# Reading a Minibinder's Interface with a Plant Kinase

The target is the catalytic domain of a serine-threonine/tyrosine-protein kinase from Mesangiospermae: MSSFLALSQDLASGYGAPEVDMSGQYSLKSDVYSFGVVMLELLTGRKPYDSSRQRSEQSLVRWATPQLHDIDALSKMVDPSLKGLYPVKSLSRFADVVALCIQLEPEFRPPMSEVVQALVRLVQRANMSRRTVGNEQGSSIRAEIPEPHDIS

The starting design is a 90-residue minibinder: GLTAEERIEAFKADVDKNYPNKELLVGSARIVQLVNKKLDEIEGDSEEDRAERSFLRALKRVFLKALRIFGKRSGVDAEDLDEVIELLEQ

The predicted pose of the binder on its target:
Amino acid sequence: MSSFLALSQDLASGYGAPEVDMSGQYSLKSDVYSFGVVMLELLTGRKPYDSSRQRSEQSLVRWATPQLHDIDALSKMVDPSLKGLYPVKSLSRFADVVALCIQLEPEFRPPMSEVVQALVRLVQRANMSRRTVGNEQGSSIRAEIPEPHDIS
Amino acid sequence: GLTAEERIEAFKADVDKNYPNKELLVGSARIVQLVNKKLDEIEGDSEEDRAERSFLRALKRVFLKALRIFGKRSGVDAEDLDEVIELLEQ
Repeated sequence: MSSFLALSQDLASGYGAPEVDMSGQYSLKSDVYSFGVVMLELLTGRKPYDSSRQRSEQSLVRWATPQLHDIDALSKMVDPSLKGLYPVKSLSRFADVVALCIQLEPEFRPPMSEVVQALVRLVQRANMSRRTVGNEQGSSIRAEIPEPHDIS
Repeated sequence: GLTAEERIEAFKADVDKNYPNKELLVGSARIVQLVNKKLDEIEGDSEEDRAERSFLRALKRVFLKALRIFGKRSGVDAEDLDEVIELLEQ
């Protein structure tokens, strides 16, 4: 039995993956998407849907997705209350994880274990002057290869 | 009695055994624990130190919110979830 049904009614607005709208069924991959929306909401300070904004900005995912890969655009979309008090490389790496999670097709989204591992690495490596990526265990979320093998 | 860490580990073990969304819930708790540890390690007050603390605090808020949303969505007992979130906020 899916235990998600009762809770989806409390939190469904704006966090649900596109395929959930069609099937009515949550899955592990749709939860990856929903987690991506939570991360994006907190990064930008925007609700997942805001009818008070102009049409091109009403859907958070739609507005943010083309900007996640553009460093200049990314810095402008960050929640103003965070106002430049964050390491640029950490922000960019965080945005890369978000982008993978909110992909339209569920099969392109990484499994949750890989998302968590990427974020653990991001926290452990909060050093803007270091480049030690090659020794870290586990697959890079940026690599679309689904290999779970470590690099060490 | 159980320490805060022991209660958090017990929660993670229970979730790992009993809930399909275990990787998100356990992962979020683990990330907050790591963030708390990293915040404790930052002792300076340089611009870089302040930026790092600000980013880590923002991440902490992300993952605490994720725990609340997805714990509730998964049917985790509300009192257990609230207790763990309070322990992680420390």

The binder lays its second and third helices across a largely helical site. There, target residues Phe35, Leu42, Phe94 and Val120 offer nonpolar surface, while Asp31 and Glu41 offer charge. Every structure and outcome here comes from computer modelling, not measurement.

Each candidate changes the reference, meaning the best binder so far.

## 1. N21Y + S74D

Binder Asn21, in a loop, hydrogen-bonds to target Asp31, while Ser74 on helix 3 grazes target Leu7. What happens with tyrosine and aspartate in their places?

Prediction: The modelled interaction gets weaker. Tyr21 rests against target Leu28 and Asp31 without the hydrogen bond, and Asp74 finds no lasting partner. The lost bond may matter, but the two changes cannot be separated here.

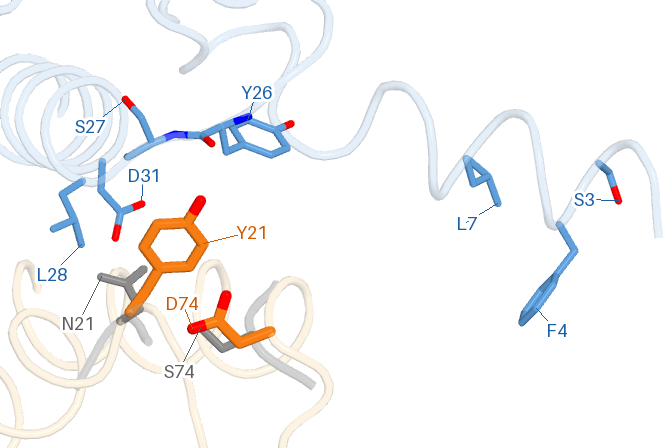
N21Y + S74D near target Leu7, Leu28 and Asp31, with old side chains gray, new ones orange and target residues blue. Dashes in these pictures mark polar contacts in a single prediction; a bond that most other predictions lack is treated as absent in the text.

## 2. V35G

Val35, on binder helix 2, leans on target Val123. Does removing its side chain matter?

Prediction: The candidate scores about level with the reference, which stays. Glycine hardly reaches Val123, suggesting that this contact contributes little.

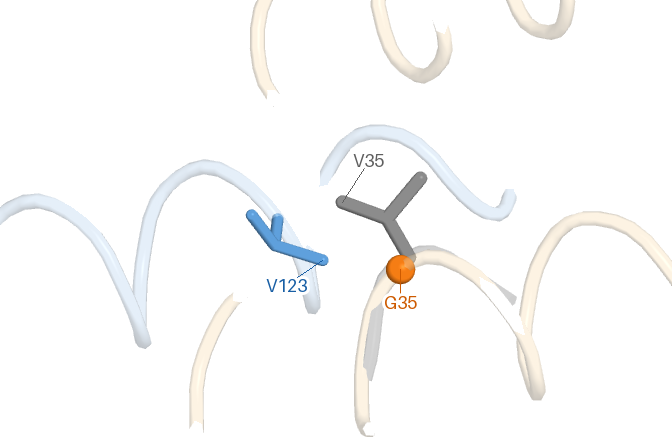
V35G beside target Val123.

## 3. S54A + R73N

On binder helix 3, Ser54 hydrogen-bonds to the backbone of target Leu85. Binder Arg73 lies against target Leu7 and Tyr26 and forms a salt bridge with Asp31. How do alanine and asparagine compare?

Prediction: This pair is less likely to bind, by the model. Ala54 lacks the bonding hydroxyl, and neutral Asn73 meets only target Ala6 and Leu7. Either missing polar link could be responsible.

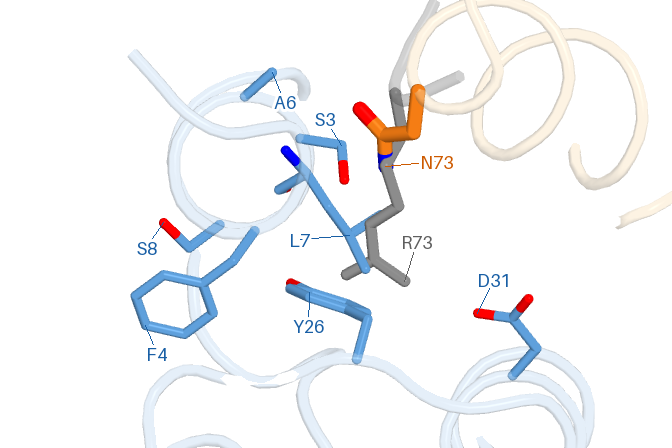
R73N near target Ala6, Leu7, Tyr26 and Asp31.

## 4. F55V

Phe55, on binder helix 3, nestles among target Tyr86, Pro87, Ser90 and Leu122. What does valine do here?

Prediction: It is predicted to destabilize the complex. Of those partners, Val55 keeps only Tyr86, probably because it is too short to fill the space the ring occupies.

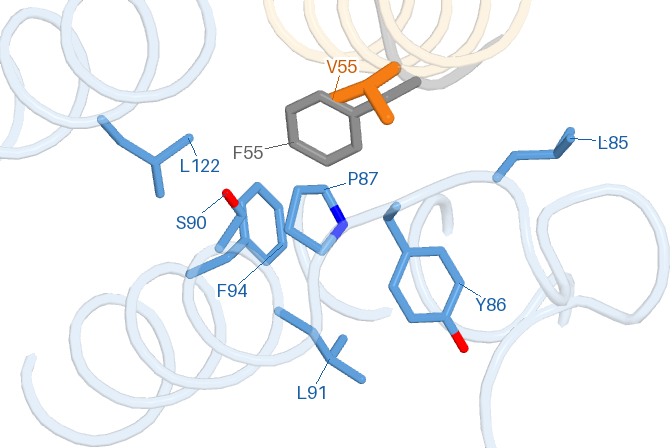
F55V among target Tyr86, Pro87, Ser90 and Leu122.

## 5. L34R

Leu34, on binder helix 2, sits against target Val120. What if it becomes arginine?

Prediction: The candidate scores below the reference. Arg34 merely brushes target Val120, Val123 and Gln124. A charged side chain seems a poor substitute for leucine on this nonpolar patch.

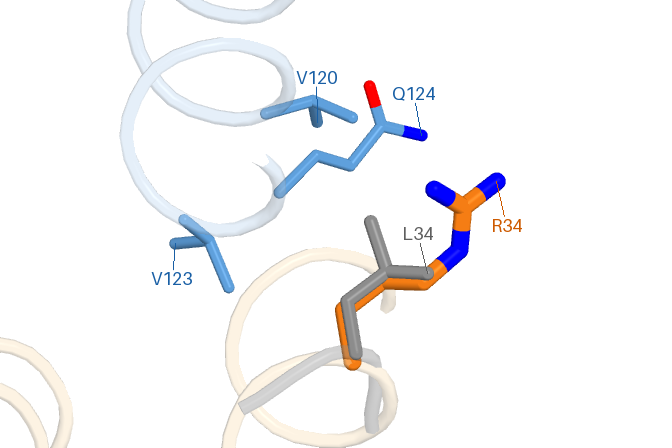
L34R near target Val120, Val123 and Gln124.

## 6. V62I

Val62, midway along binder helix 3, contacts target Met39 and Leu42. What does isoleucine's extra carbon do?

Prediction: The modelled interaction is essentially unchanged, and valine stays. Ile62 also reaches target Phe94, while binder Phe55 loses target Tyr86. An added contact need not be a net gain.

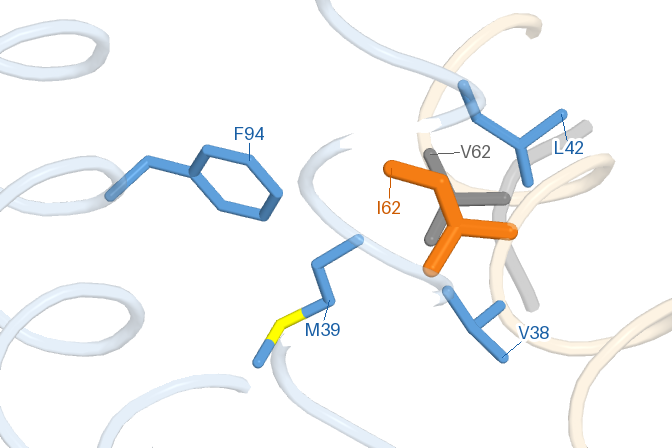
V62I beside target Met39, Leu42 and Phe94.

## 7. L59F

Leu59, on the same binder helix, touches target Phe94. How does an aromatic ring fare here?

Prediction: Binding is about as likely as before, by the model, so leucine remains. Phe59 keeps that contact and adds target Val123. Apparently either hydrophobic side chain serves.

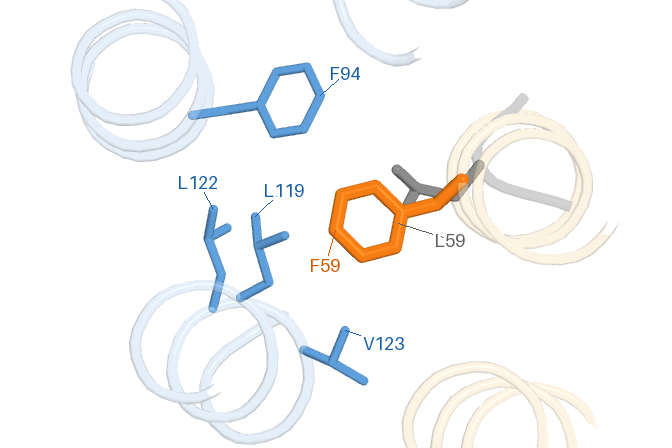
L59F near target Phe94 and Val123.

## 8. F70A

Phe70, late in binder helix 3, covers target Ser34 and Phe35. What follows from trimming it to alanine?

Prediction: The modelled interaction weakens. Ala70 makes no persistent contact with the target. Polar links appear elsewhere, but they seem not to repay the loss of the ring's packing.

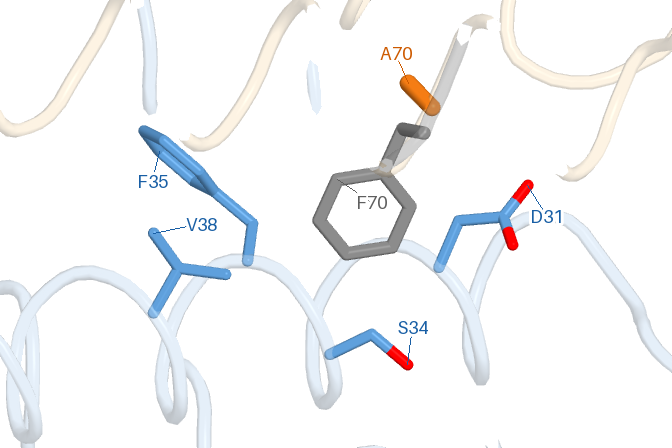
F70A beside target Ser34 and Phe35.

## 9. F55K

Return to binder Phe55, amid target Tyr86, Pro87, Ser90 and Leu122. What about a long, flexible lysine?

Prediction: Lysine scores below the reference. It hydrogen-bonds to the backbone of target Leu85 and contacts Leu85 and Tyr86, but leaves the other partners. Together with valine, this suggests that the pocket needs nonpolar bulk.

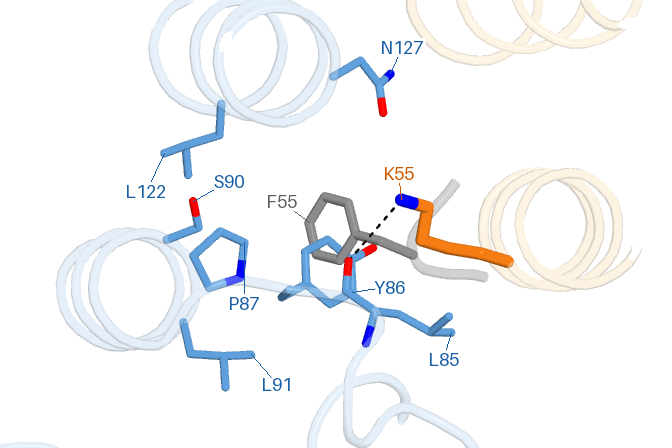
F55K among target Leu85, Tyr86, Pro87 and Leu122.

## 10. E52D

Glu52, early in binder helix 3, rests on target Ala126. What happens when the same charge sits on a shorter side chain?

Prediction: The modelled interaction gets stronger, and this candidate becomes the reference. Asp52 contacts target Asn127 and forms a salt bridge with Arg130. Binder Lys38, Ile42 and Glu48 also gain contacts along this target loop, so the shorter acid may let the surfaces settle together.

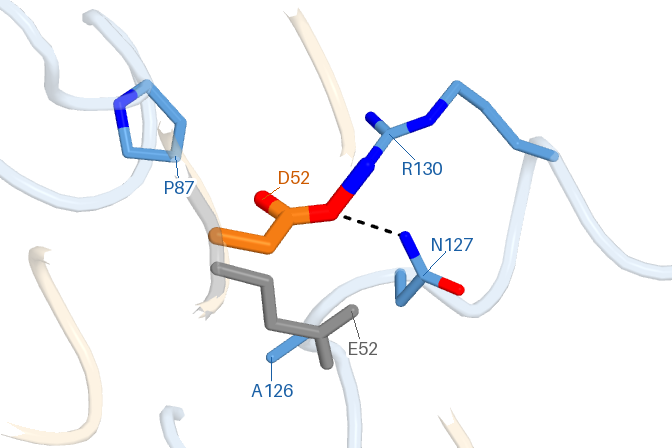
E52D near target Ala126, Asn127 and Arg130.

## 11. A58L

In the new reference, Ala58 on binder helix 3 only skims target Leu82. What does leucine do in its place?

Prediction: The change is predicted to stabilize the complex and is carried forward with E52D. Leu58 reaches target Leu42 and Leu43, and binder Phe55 gains target Leu91. Leucine probably fills hydrophobic space that alanine leaves empty.

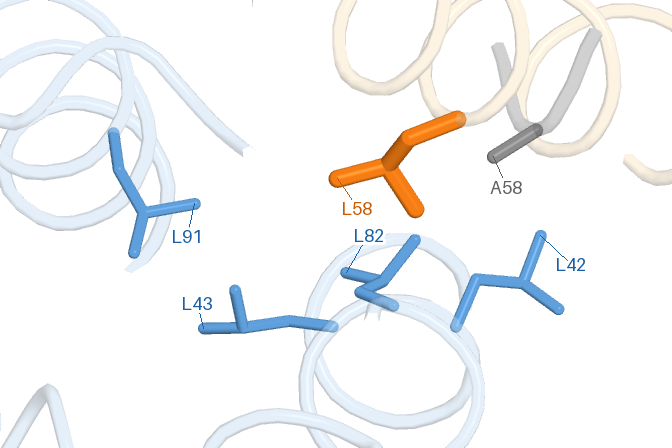
A58L among target Leu42, Leu43, Leu82 and Leu91.

## 12. R61F + F70H

On binder helix 3, Arg61 grazes target Leu42 and Leu82, while Phe70 contacts target Asp31, Ser34 and Phe35. How do phenylalanine at 61 and histidine at 70 fare together?

Prediction: By the model, binding becomes less likely. Phe61 scarcely meets Leu42, and His70 retains only Asp31. The lost packing at 70 echoes F70A, though either change could contribute.

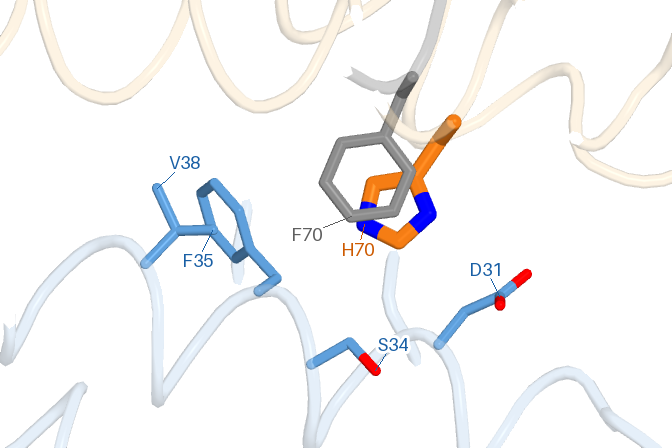
F70H beside target Asp31, Ser34 and Phe35.

## 13. A51F + F63W

On binder helix 3, Ala51 faces target Leu85, Tyr86 and Pro87, and Phe63 meets target Phe35 and Leu119. What comes of enlarging both?

Prediction: The pair scores below the reference. Phe51 adds target Gly84, and Trp63 adds target Met112 and Val116. Elsewhere, binder Glu23 loses its hydrogen bond to target Ser113, and binder Phe55 loses target Leu91. These mixed contacts do not clearly explain the result.

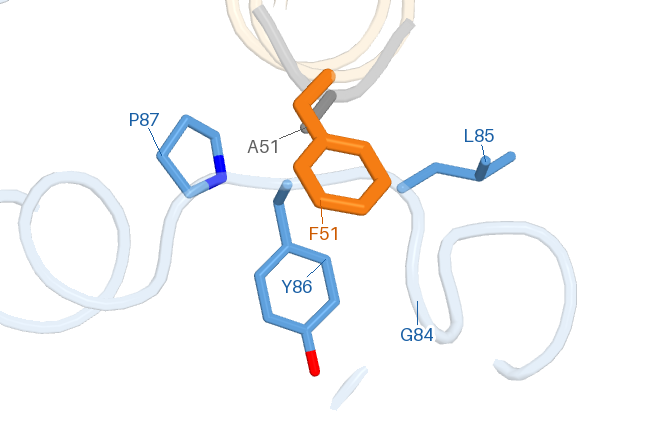
A51F against target Gly84, Leu85, Tyr86 and Pro87.

## 14. K17A

Lys17, on binder helix 1, has no regular partner on the target. Does alanine make a difference?

Prediction: The modelled interaction holds steady, and the reference stands. Ala17 also stays clear of the target, as fits a position outside the interface.

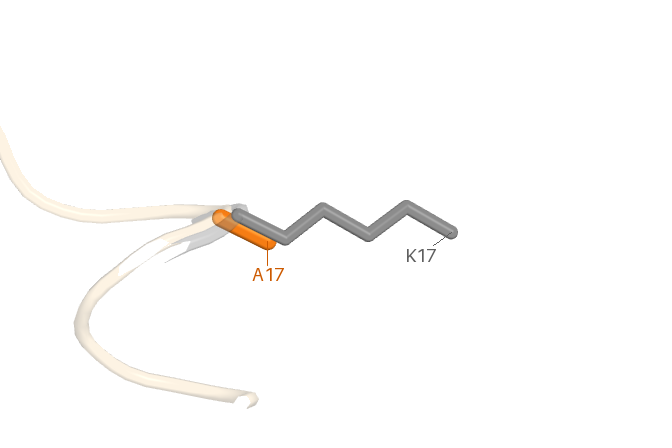
K17A, with no target residue near enough to draw.

## 15. L58F

Binder Leu58 now lies against target Leu42 and Leu43. What if it grows into phenylalanine?

Prediction: The two score about alike, and leucine is kept. Phe58 adds target Leu82 and Phe94, while binder Glu23 and Arg73 each lose a contact. Leucine may already supply the useful bulk.

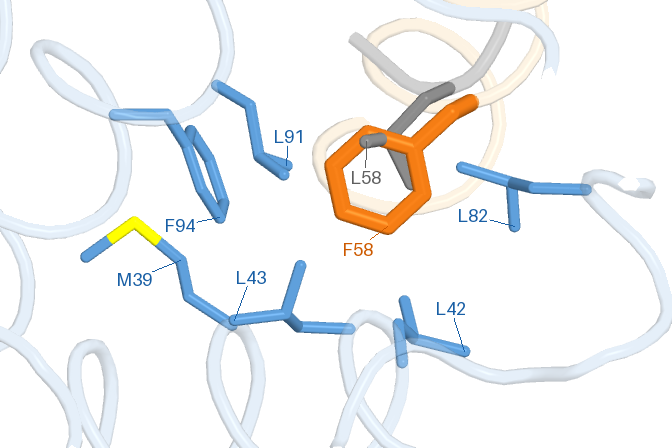
L58F among target Leu42, Leu43, Leu82 and Phe94.

## 16. E43D

Glu43, in the loop between binder helices 2 and 3, makes no sustained target contact. What does shortening this acid do?

Prediction: It neither stabilizes nor destabilizes the modelled complex appreciably, and is not kept. Asp43 likewise lacks a partner, which probably explains the indifference.

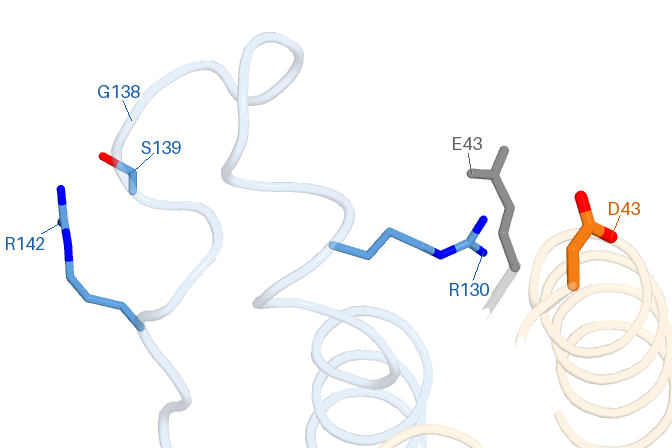
E43D with target Arg130, Gly138, Ser139 and Arg142.

## 17. A66Q

Ala66, on binder helix 3, sits against target Phe35. How does a longer, polar glutamine fare?

Prediction: The modelled interaction gets far weaker. Gln66 still touches Phe35, but binder Leu24 loses that ring, and binder Asn21 and Glu23 lose their hydrogen bonds to target Asp31 and Ser113. Glutamine plausibly wedges a close fit apart.

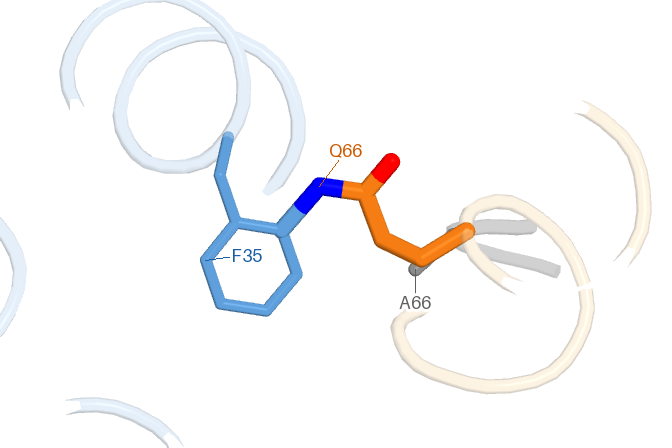
A66Q against target Phe35.

## 18. I31V + S74D

Ile31, on binder helix 2, contacts target Val120, while binder Ser74 now has no consistent partner. What do valine and aspartate do together?

Prediction: The candidate scores above the reference and replaces it. Val31 lightly brushes target Val116, Val120 and Val123, and Asp74 remains unpartnered. Binder Phe70 and Arg73 gain target Leu11, perhaps through a small shift in seating. The contacts offer no firm explanation, and neither change is tested alone.

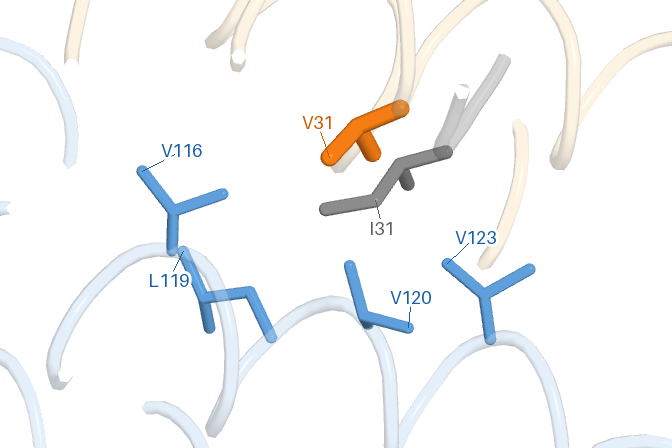
I31V near target Val116, Val120 and Val123.

## What this target wants

The best design carries I31V + E52D + A58L + S74D. It scores far above the start, and its interface is predicted with confidence.

Its sequence is: GLTAEERIEAFKADVDKNYPNKELLVGSARVVQLVNKKLDEIEGDSEEDRADRSFLRLLKRVFLKALRIFGKRDGVDAEDLDEVIELLEQ

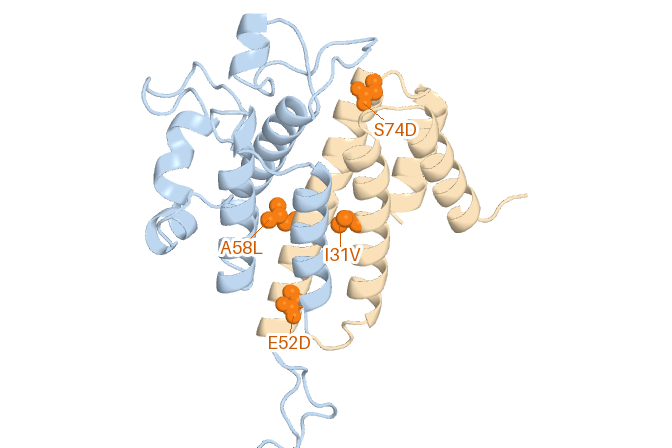
The final complex, with the target pale blue, the binder pale orange and side chains that differ from the start as orange spheres.

The predictions favor a hydrophobic face on binder helix 3. It has phenylalanine at 55 by target Pro87 and Leu122, leucine or phenylalanine at 58 against target Leu42 and Leu43, and phenylalanine at 70 and a small alanine at 66 against target Phe35. On helix 2, Leu34 covers target Val120. Binder positions 59 and 62 tolerate somewhat larger hydrophobic residues without predicted gain.

Around this core, the predictions favor a short acid at binder position 52, facing target Arg130. Less certainly, since the evidence comes from paired changes, they favor keeping the polar links of binder Asn21, Ser54 and Arg73, and combining Val31 with Asp74.

They disfavor shrinking the rings at 55 and 70, placing positive charge at 34 or 55, enlarging 51 and 63 together and, above all, crowding position 66 with glutamine.